Client: The target is thioredoxin from Veillonella: MAVTKIESLEALETLLKDSSKVVVADFWATWCKPCELMNPEIEKLAEDMKDDLDVVTIDVEALKDVALKYNIQGIPTLICFKNGKEKDRIAGYKPAPIVEGLIRSIIK

The starting binder is this nanobody: QLQLVESGGGLVQAGGSLRLSCTASGSTYAMGWFRQGPGKEREFVAVIYVEDGDTYYVDSVKGRFTISRDNAKNTLYLQMNSLKSEDTAVYYCAATTDSNIYMLYWGKGTRVTVSS

Co-folded model of the target and the binder:
């Protein structure tokens, strides 16, 4: 689908290096109720914008090394990458229009 | 600054029960328990969301542990039944003050030892 589950730090780094699109990394956990509310909206956005955007998901319980590397101190967190570099991040729950607006500003 | 004070840990026989408590010094959005067993990373146990009372548990404790909260006293409880040796850990109370689970506040922990 339009959303890729990350299975390792190496997989994430390879994807970020190789991607010519904006990549949004969605850090979450199964116990995180705000993540439960936000993730379906992010999945819909990924499908709607699949020509311009890749979305990846990182389960912080399964991939603690990735969460540590990117200094994830809370969830949900979205990190937006362009050309392999972090451009911005959203900490905490935000409604889909806010997330979309940020992503579109980075694509330009 | 939110402060969390746990109590209720101790030594218990396998199959036994314990109840942990955690009192918060202020308003919380969610409160929960994490644990760290010997030589292991800290792991999620259970959480309760204050406004609606929704709860989430790690699979290994479902049916044995019950998280609950006394809203008037800002006190979180973890009722632990049918304890097993693998439940031996330091149990940490954790909380956040808004829907951004951006910064978790942590208690100092309370030790639970389950002997066979």
């Amino acid at each position: 689908m339009a959303v890729t589950k990350i299975e390792s730090l190496e997989a994430l780094e390879t994807l970020l290096k190789d991607s010519s699109k904006v990549v949004v990394a969605d850090f979450w956990a199964t116990w995180c109720k705000p993540c439960e509310l936000m993730n379906p909206e992010i999945e819909k956005l990924a499908e709607d914008m699949k020509d311009d955007l890749d979305v990846v998901t990182i389960d912080v319980e399964a991939l603690k090394d990735v969460a540590l590397k990117y200094n994830i101190q809370g969830i949900p967190t979205l990190i937006c990458f362009k050309n392999g570099k972090e451009k911005d991040r959203i900490a905490g729950y935000k409604p889909a229009p806010i997330v979309e607006g940020l992503i579109r500003s980075i694509i330009k | 600054q939110l402060q969390l004070v746990e109590s209720g840990g101790g030594l218990v026989q396998a199959g036994g029960s314990l109840r942990l408590s955690c009192t918060a010094s202020g308003s919380t959005y969610a409160m929960g328990w994490f644990r760290q067993g010997p030589g292991k990373e800290r792991e999620f146990v259970a959480v309760i969301y204050v406004e609606d009372g929704d709860t989430y548990y790690v699979d290994s404790v479902k049916g044995r542990f019950t998280i609950s909260r006394d809203n008037a006293k800002n006190t979180l409880y973890l009722q632990m039944n049918s304890l097993k040796s693998e439940d031996t850990a330091v149990y940490y109370c954790a909380a956040t003050t808004d829907s951004n689970i951006y910064m978790l506040y942590w208690g100092k922990g309370t030790r639970v030892t389950v002997s066979s």

Where do they meet?

Consultant: Every structure and binding outcome here is computed, not measured. Numbering runs sequentially along each chain, without an antibody scheme.

The site centres on the target's Trp31, Lys33 and Pro34, beside loops carrying Ile75 and Tyr93. The binder's Phe34, Phe44 and Tyr56 surround Trp31, while its Asp52 and Asp54 form salt bridges with Lys33. Its Tyr49 hydrogen-bonds to the backbone of Trp31 and Lys33. In the binder's CDR3 loop, Ile101 makes a backbone hydrogen bond with target Ile75.

Client: Does the first round, N100V/Y102S, cost us anything in binding?

Consultant: Yes, predicted binding drops. Binder Asn100 rests against target Gly92, and binder Tyr102 against target Ala91. The variant has no reliable placement, so lost packing is only a possible explanation. The starting design stays as the reference, our best so far.

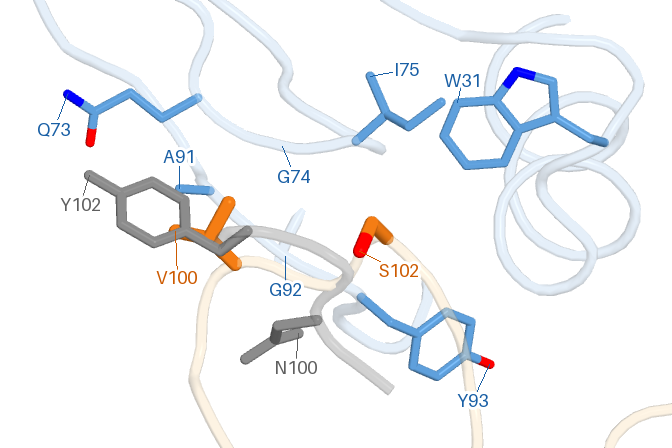
N100V/Y102S is shown with old side chains gray, new ones orange, and target residues, including Ala91 and Gly92, blue. Only one of the repeated predictions is pictured each time, with dashes for its possible hydrogen bonds; the text goes by what most predictions agree on, which may be fewer bonds.

Client: What is your best estimate for Y49M/I101D: stronger, weaker or preserved binding?

Consultant: Weaker, by this estimate, with no dependable pose. Methionine lacks the hydroxyl of binder Tyr49, and aspartate puts a charge where binder Ile101 meets the target's nonpolar Pro34. Either could hurt.

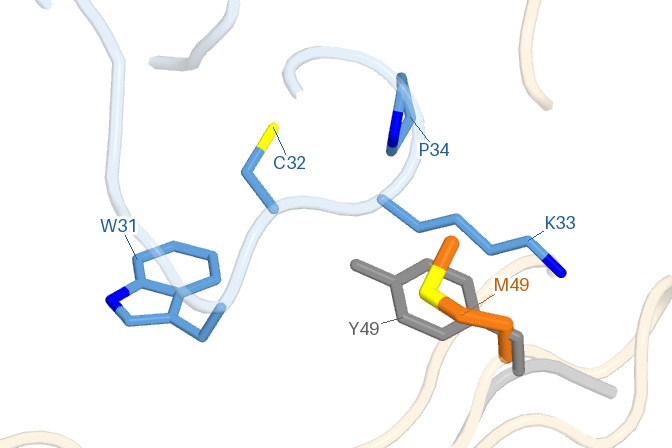
Y49M is overlaid on the reference pose beside target Trp31, Lys33 and Pro34.

Client: Does S99P/Y102T give better affinity than the reference?

Consultant: Yes, far better predicted affinity, and this becomes the reference. Binder residue 102 leaves target Ala91 to lie against Trp31 and form a backbone hydrogen bond with Ile75. Binder Asn100 gains a backbone bond and packing with target Tyr93, and binder Ile101 reaches target Gly74, though some packing on the target's Pro34 and Glu36 goes.

Binder Pro99, like the serine, only grazes the target. Proline may stiffen the loop while the smaller threonine lets it reseat, but their contributions cannot be separated.

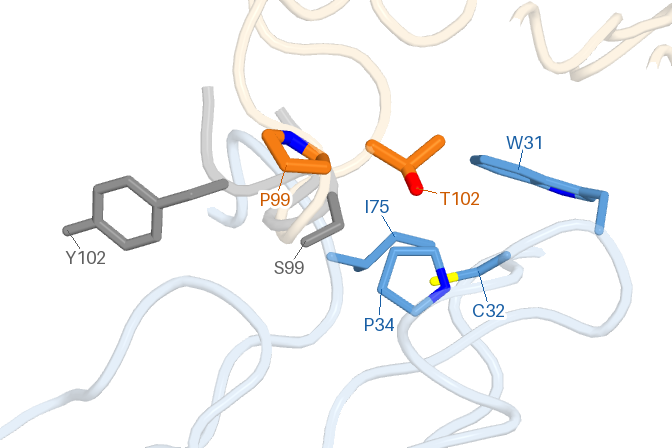
S99P/Y102T appears near target Trp31, Pro34 and Ile75, with the earlier binder overlaid on the variant's pose.

Client: Is there a binding cost to Y49W/L104Q?

Consultant: Yes, a large predicted loss, and no clear pose emerges. Binder Leu104 only brushes target Gln73 and Gly74, whereas binder Tyr49 bonds to the target backbone. That makes the bulkier tryptophan a suspect, without clearing the glutamine.

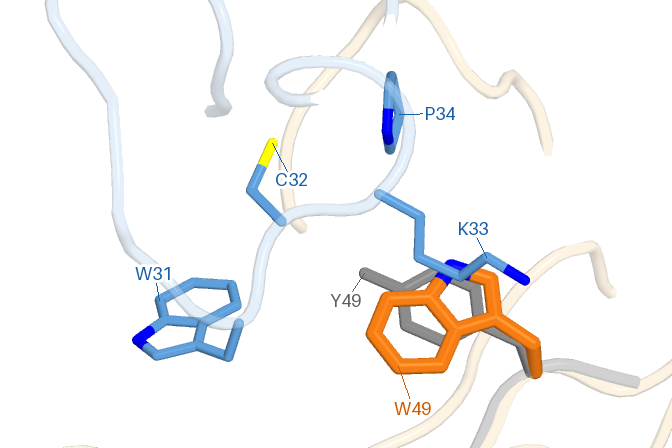
Y49W is superimposed on the reference pose near target Trp31 and Lys33.

Client: Would you expect Y49T/D52Y to strengthen, weaken or preserve binding?

Consultant: Weaken it greatly, by this estimate. The binder's Tyr49 and Asp52 both hold target Lys33. The new contacts are uncertain, but threonine probably falls short, and tyrosine cannot replace aspartate's charge.

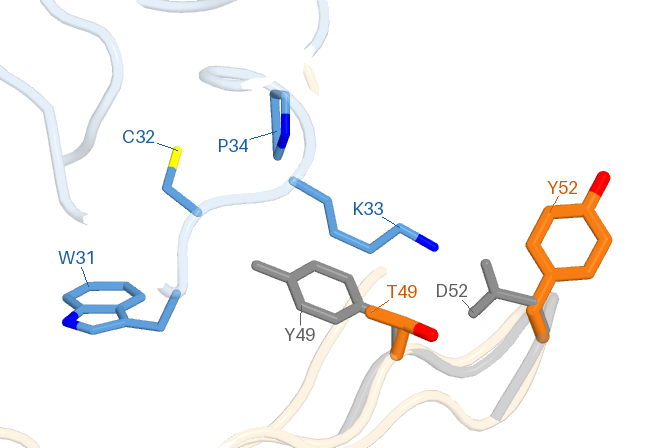
Y49T/D52Y is laid onto the reference pose beside target Trp31 and Lys33.

Client: Does D52Y/M103Q improve on the reference's affinity?

Consultant: No, modelled affinity is far poorer, with no settled placement. The binder again gives up Asp52's salt bridge, and polar glutamine may cover target Trp31 less well than binder Met103 does.

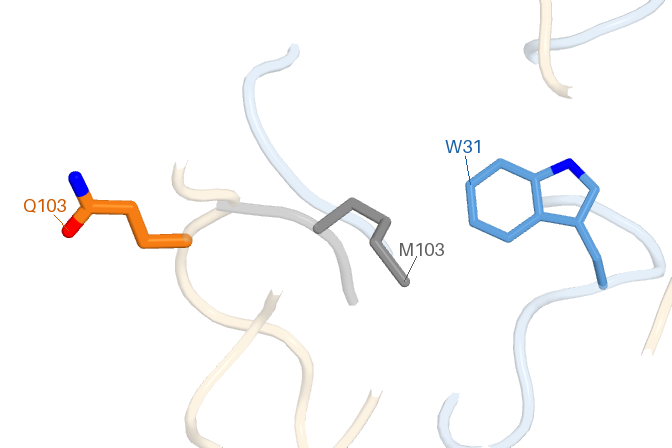
M103Q is overlaid on the reference pose next to target Trp31.

Client: Do we lose anything with Y49V/I101V?

Consultant: Yes, predicted binding falls sharply. Valine cannot make binder Tyr49's side-chain hydrogen bonds, and it is a carbon smaller than binder Ile101, which covers target Gly74, Ala91 and Gly92. Without a trustworthy pose, both explanations are inferences.

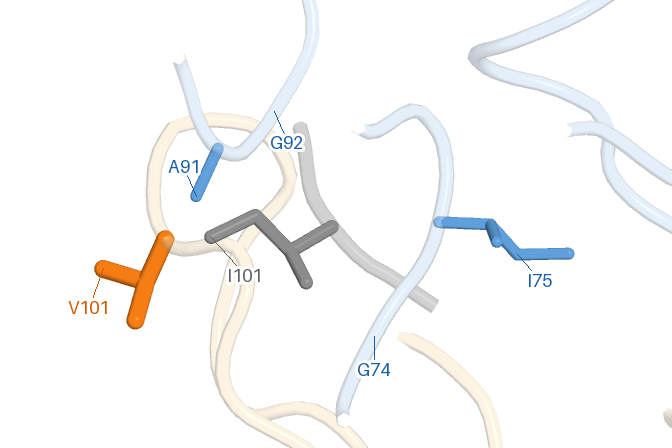
I101V is placed on the reference pose among target Gly74, Ile75, Ala91 and Gly92.

Client: How do you estimate D52Q/I101T affects binding?

Consultant: It is predicted to weaken it severely, leaving the pose unresolved. Glutamine removes a charge facing target Lys33, while threonine brings a hydroxyl to the patch under binder Ile101, which plausibly prefers hydrocarbon.

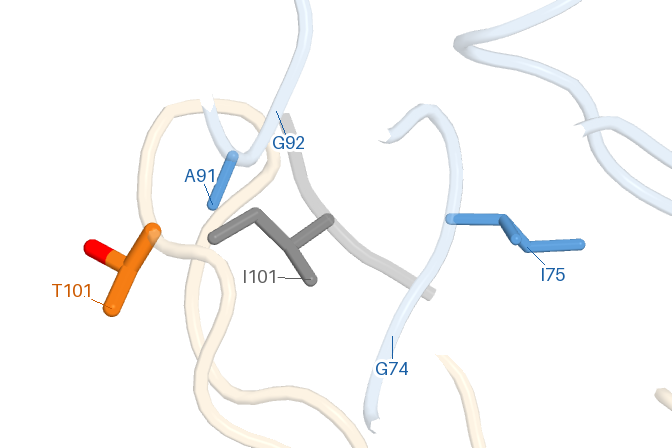
I101T is superimposed on the reference pose by target Gly74, Ala91 and Gly92.

Client: Does D54T/T102M bind more tightly than the reference?

Consultant: Yes, computed affinity is better, and both mutations carry forward. Binder Met102 keeps threonine's contact with target Trp31 and backbone bond to Ile75, and also reaches Pro34. Binder Ile101 gains packing on target Ile75, while binder Asn100 leaves target Gly92. Binder Thr54 gives up the salt bridge and merely skims target Lys33. The longer, flexible methionine may outweigh that loss, though neither mutation appears alone.

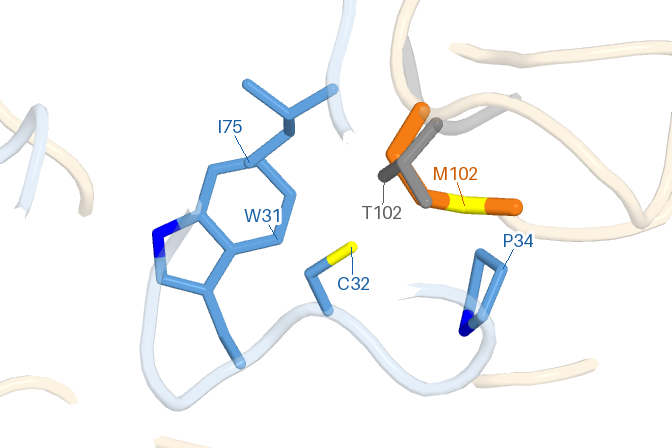
T102M is shown with target Trp31, Cys32, Pro34 and Ile75.

Client: Does V47L/Y49E cost us binding?

Consultant: Yes, heavily in the prediction, which finds no convincing pose. Binder Val47 sits at the edge of target Trp31, where leucine might crowd. Glutamate might seem suited to target Lys33, but it lacks binder Tyr49's ring and hydrogen-bond donor.

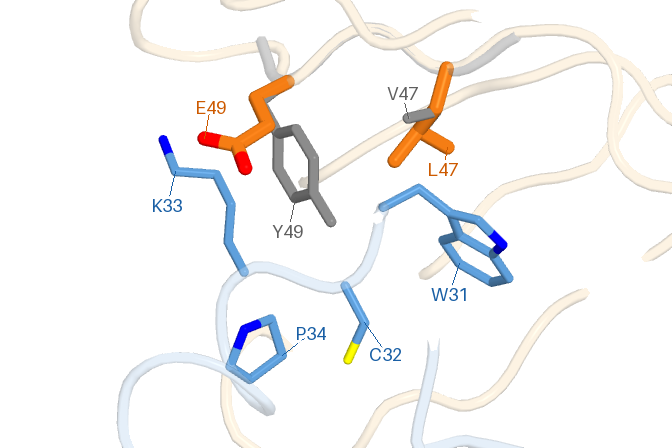
V47L/Y49E is overlaid on the reference pose near target Trp31 and Lys33.

Client: Does Y49D/M102I strengthen, weaken or preserve binding, in your estimate?

Consultant: Weakens it greatly, as modelled. The placement is uncertain, but aspartate is probably too short to stand in for binder Tyr49. Branched isoleucine may also fit against target Trp31 and Pro34 less easily than binder Met102.

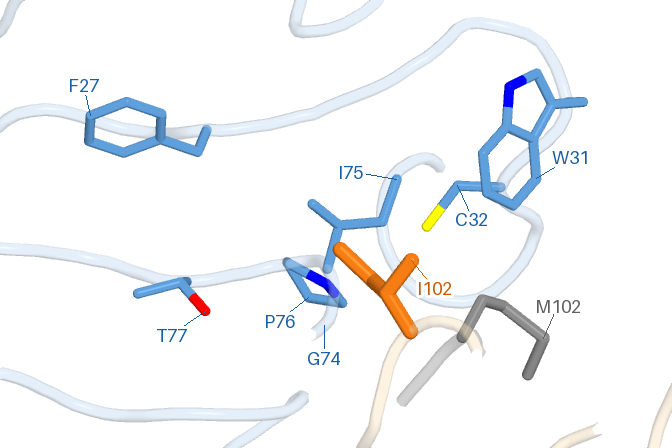
M102I is laid onto the reference pose among target Trp31, Cys32, Ile75 and Pro76.

Client: Does A30L/N100G offer better affinity than the reference?

Consultant: No, far poorer predicted affinity. Binder Ala30 has no consistent contact, and leucine there hardly reaches target Trp31. Binder Gly100 keeps the backbone bond to target Tyr93 but loses asparagine's packing. The binder's Tyr56, Ile101 and Met103 also shed contacts, although its Met102 gains target Ile75. Glycine's flexibility may loosen the loop.

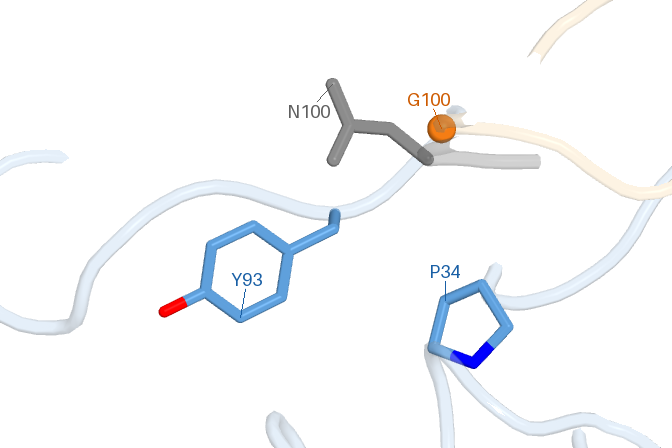
N100G is shown beside target Pro34 and Tyr93.

Client: Is any binding sacrificed with N100K/M103F?

Consultant: Yes, a great deal is predicted to go. Larger side chains replace binder Asn100 against target Tyr93 and binder Met103 against target Trp31. Crowding is possible, but there is no reliable pose to show it.

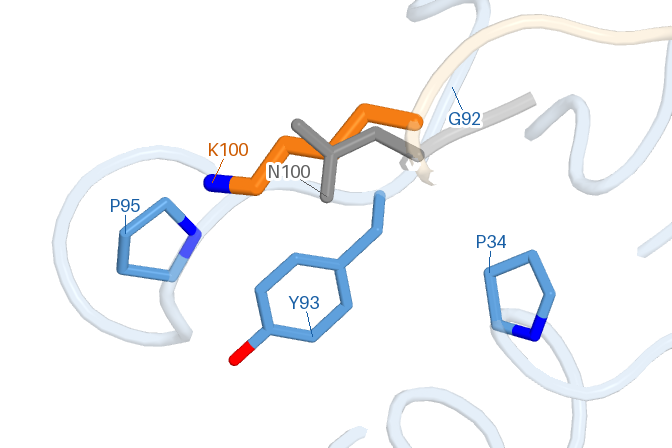
N100K is placed on the reference pose near target Gly92, Tyr93 and Pro95.

Client: What is your estimate for Y49W/M102F?

Consultant: Much weaker binding, by this estimate. Binder Trp49 lies against target Lys33 and Pro34 but lacks tyrosine's bonds to the backbone. Binder Phe102 keeps the target's Trp31 and Ile75 yet loses Pro34, and binder Met103 comes off Trp31. Extra aromatic bulk apparently does not compensate.

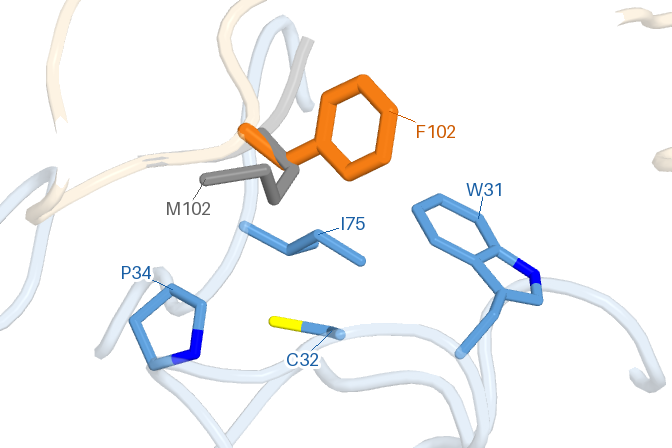
M102F appears with target Trp31, Pro34 and Ile75.

Client: Does N100G/M103D beat the reference on affinity?

Consultant: No, expected affinity is far lower, and the pose is undetermined. Glycine removes the side chain resting on target Tyr93, and aspartate would put a charge against target Trp31, where shedding its water is probably costly.

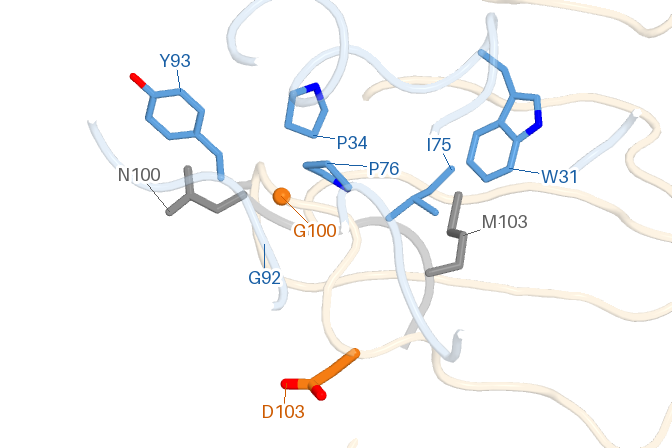
N100G/M103D is overlaid on the reference pose by target Trp31, Ile75 and Tyr93.

Client: Does T54D/L104T cost anything?

Consultant: Yes, predicted binding is far worse, even though binder Asp54 restores its salt bridge with target Lys33. Binder Thr104 loses leucine's faint touch on target Gln73, and binder Ile101 leaves target Ile75, while binder Asn100 regains target Gly92. These modest shifts do not explain so large a drop.

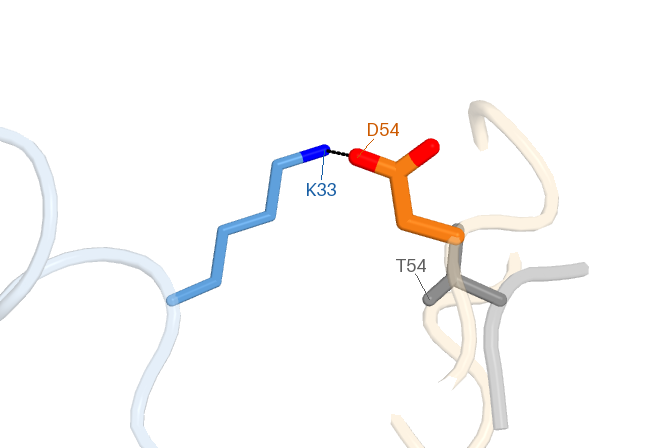
T54D is shown with target Lys33.

Client: Would N100T/I101L strengthen, weaken or preserve binding?

Consultant: Roughly preserve it, by this estimate, so the reference stands. Binder Thr100 keeps the backbone bond and packing with target Tyr93, and binder Leu101 covers the same patch as isoleucine, although binder Met103 slips off target Trp31. Similar size and polarity seem sufficient here.

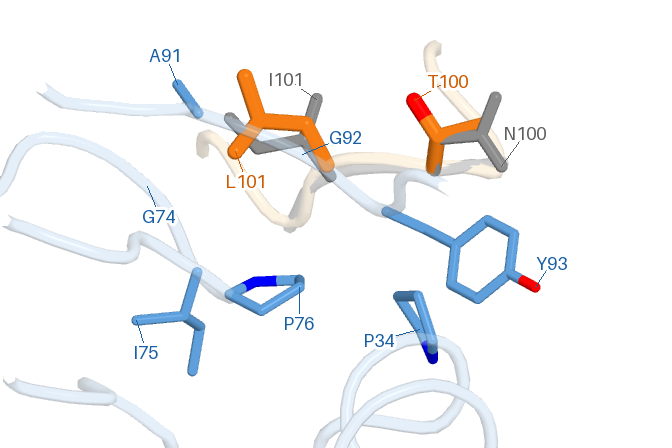
N100T/I101L appears among target Gly74, Ile75, Ala91, Gly92 and Tyr93.

Client: Does L104F give better affinity than the reference?

Consultant: Yes, better predicted affinity, and this lone mutation earns the credit and is kept. Where leucine only grazes target Gln73, binder Phe104 lies against target Trp31. Binder Met103 moves from Trp31 to the target's Gln73 and Gly74, and binder Met102 adds target Cys32. The ring probably suits the broad tryptophan surface and frees its neighbour to cover the adjacent loop.

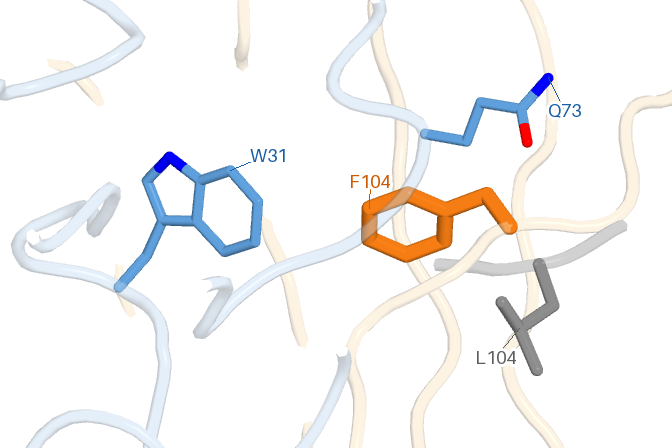
L104F is shown with target Trp31 and Gln73.

Client: Which design is best overall?

Consultant: The one carrying D54T/S99P/Y102M/L104F, with a confidently modelled interface and far better predicted binding than the start: QLQLVESGGGLVQAGGSLRLSCTASGSTYAMGWFRQGPGKEREFVAVIYVEDGTTYYVDSVKGRFTISRDNAKNTLYLQMNSLKSEDTAVYYCAATTDPNIMMFYWGKGTRVTVSS

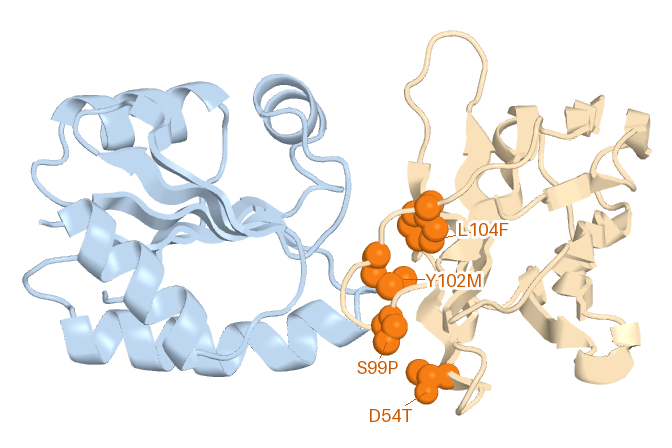
The whole final complex shows the target pale blue, the binder pale orange, and side chains differing from the start as orange spheres.

Client: What does this target want from a binder?

Consultant: The predictions favor aromatic and other nonpolar side chains around target Trp31, supplied by the binder's Phe34, Phe44, Tyr56, Met102 and Phe104. At target Lys33, they favor binder Tyr49 for packing and hydrogen bonding, and Asp52 for charge. Another acid at binder position 54 appears dispensable.

They also favor a CDR3 whose backbone bonds to target Tyr93 and Ile75. In the best design, that loop has proline at 99, a small polar residue at 100, an isoleucine-sized hydrocarbon at 101, flexible methionines at 102 and 103, and an aromatic ring at 104.

They argue against replacing binder Tyr49 or Asp52, putting glycine at 100, shrinking 101, or making 101 or 103 polar. Those cautions all come from paired mutations, so they are less certain than the preference for Phe104.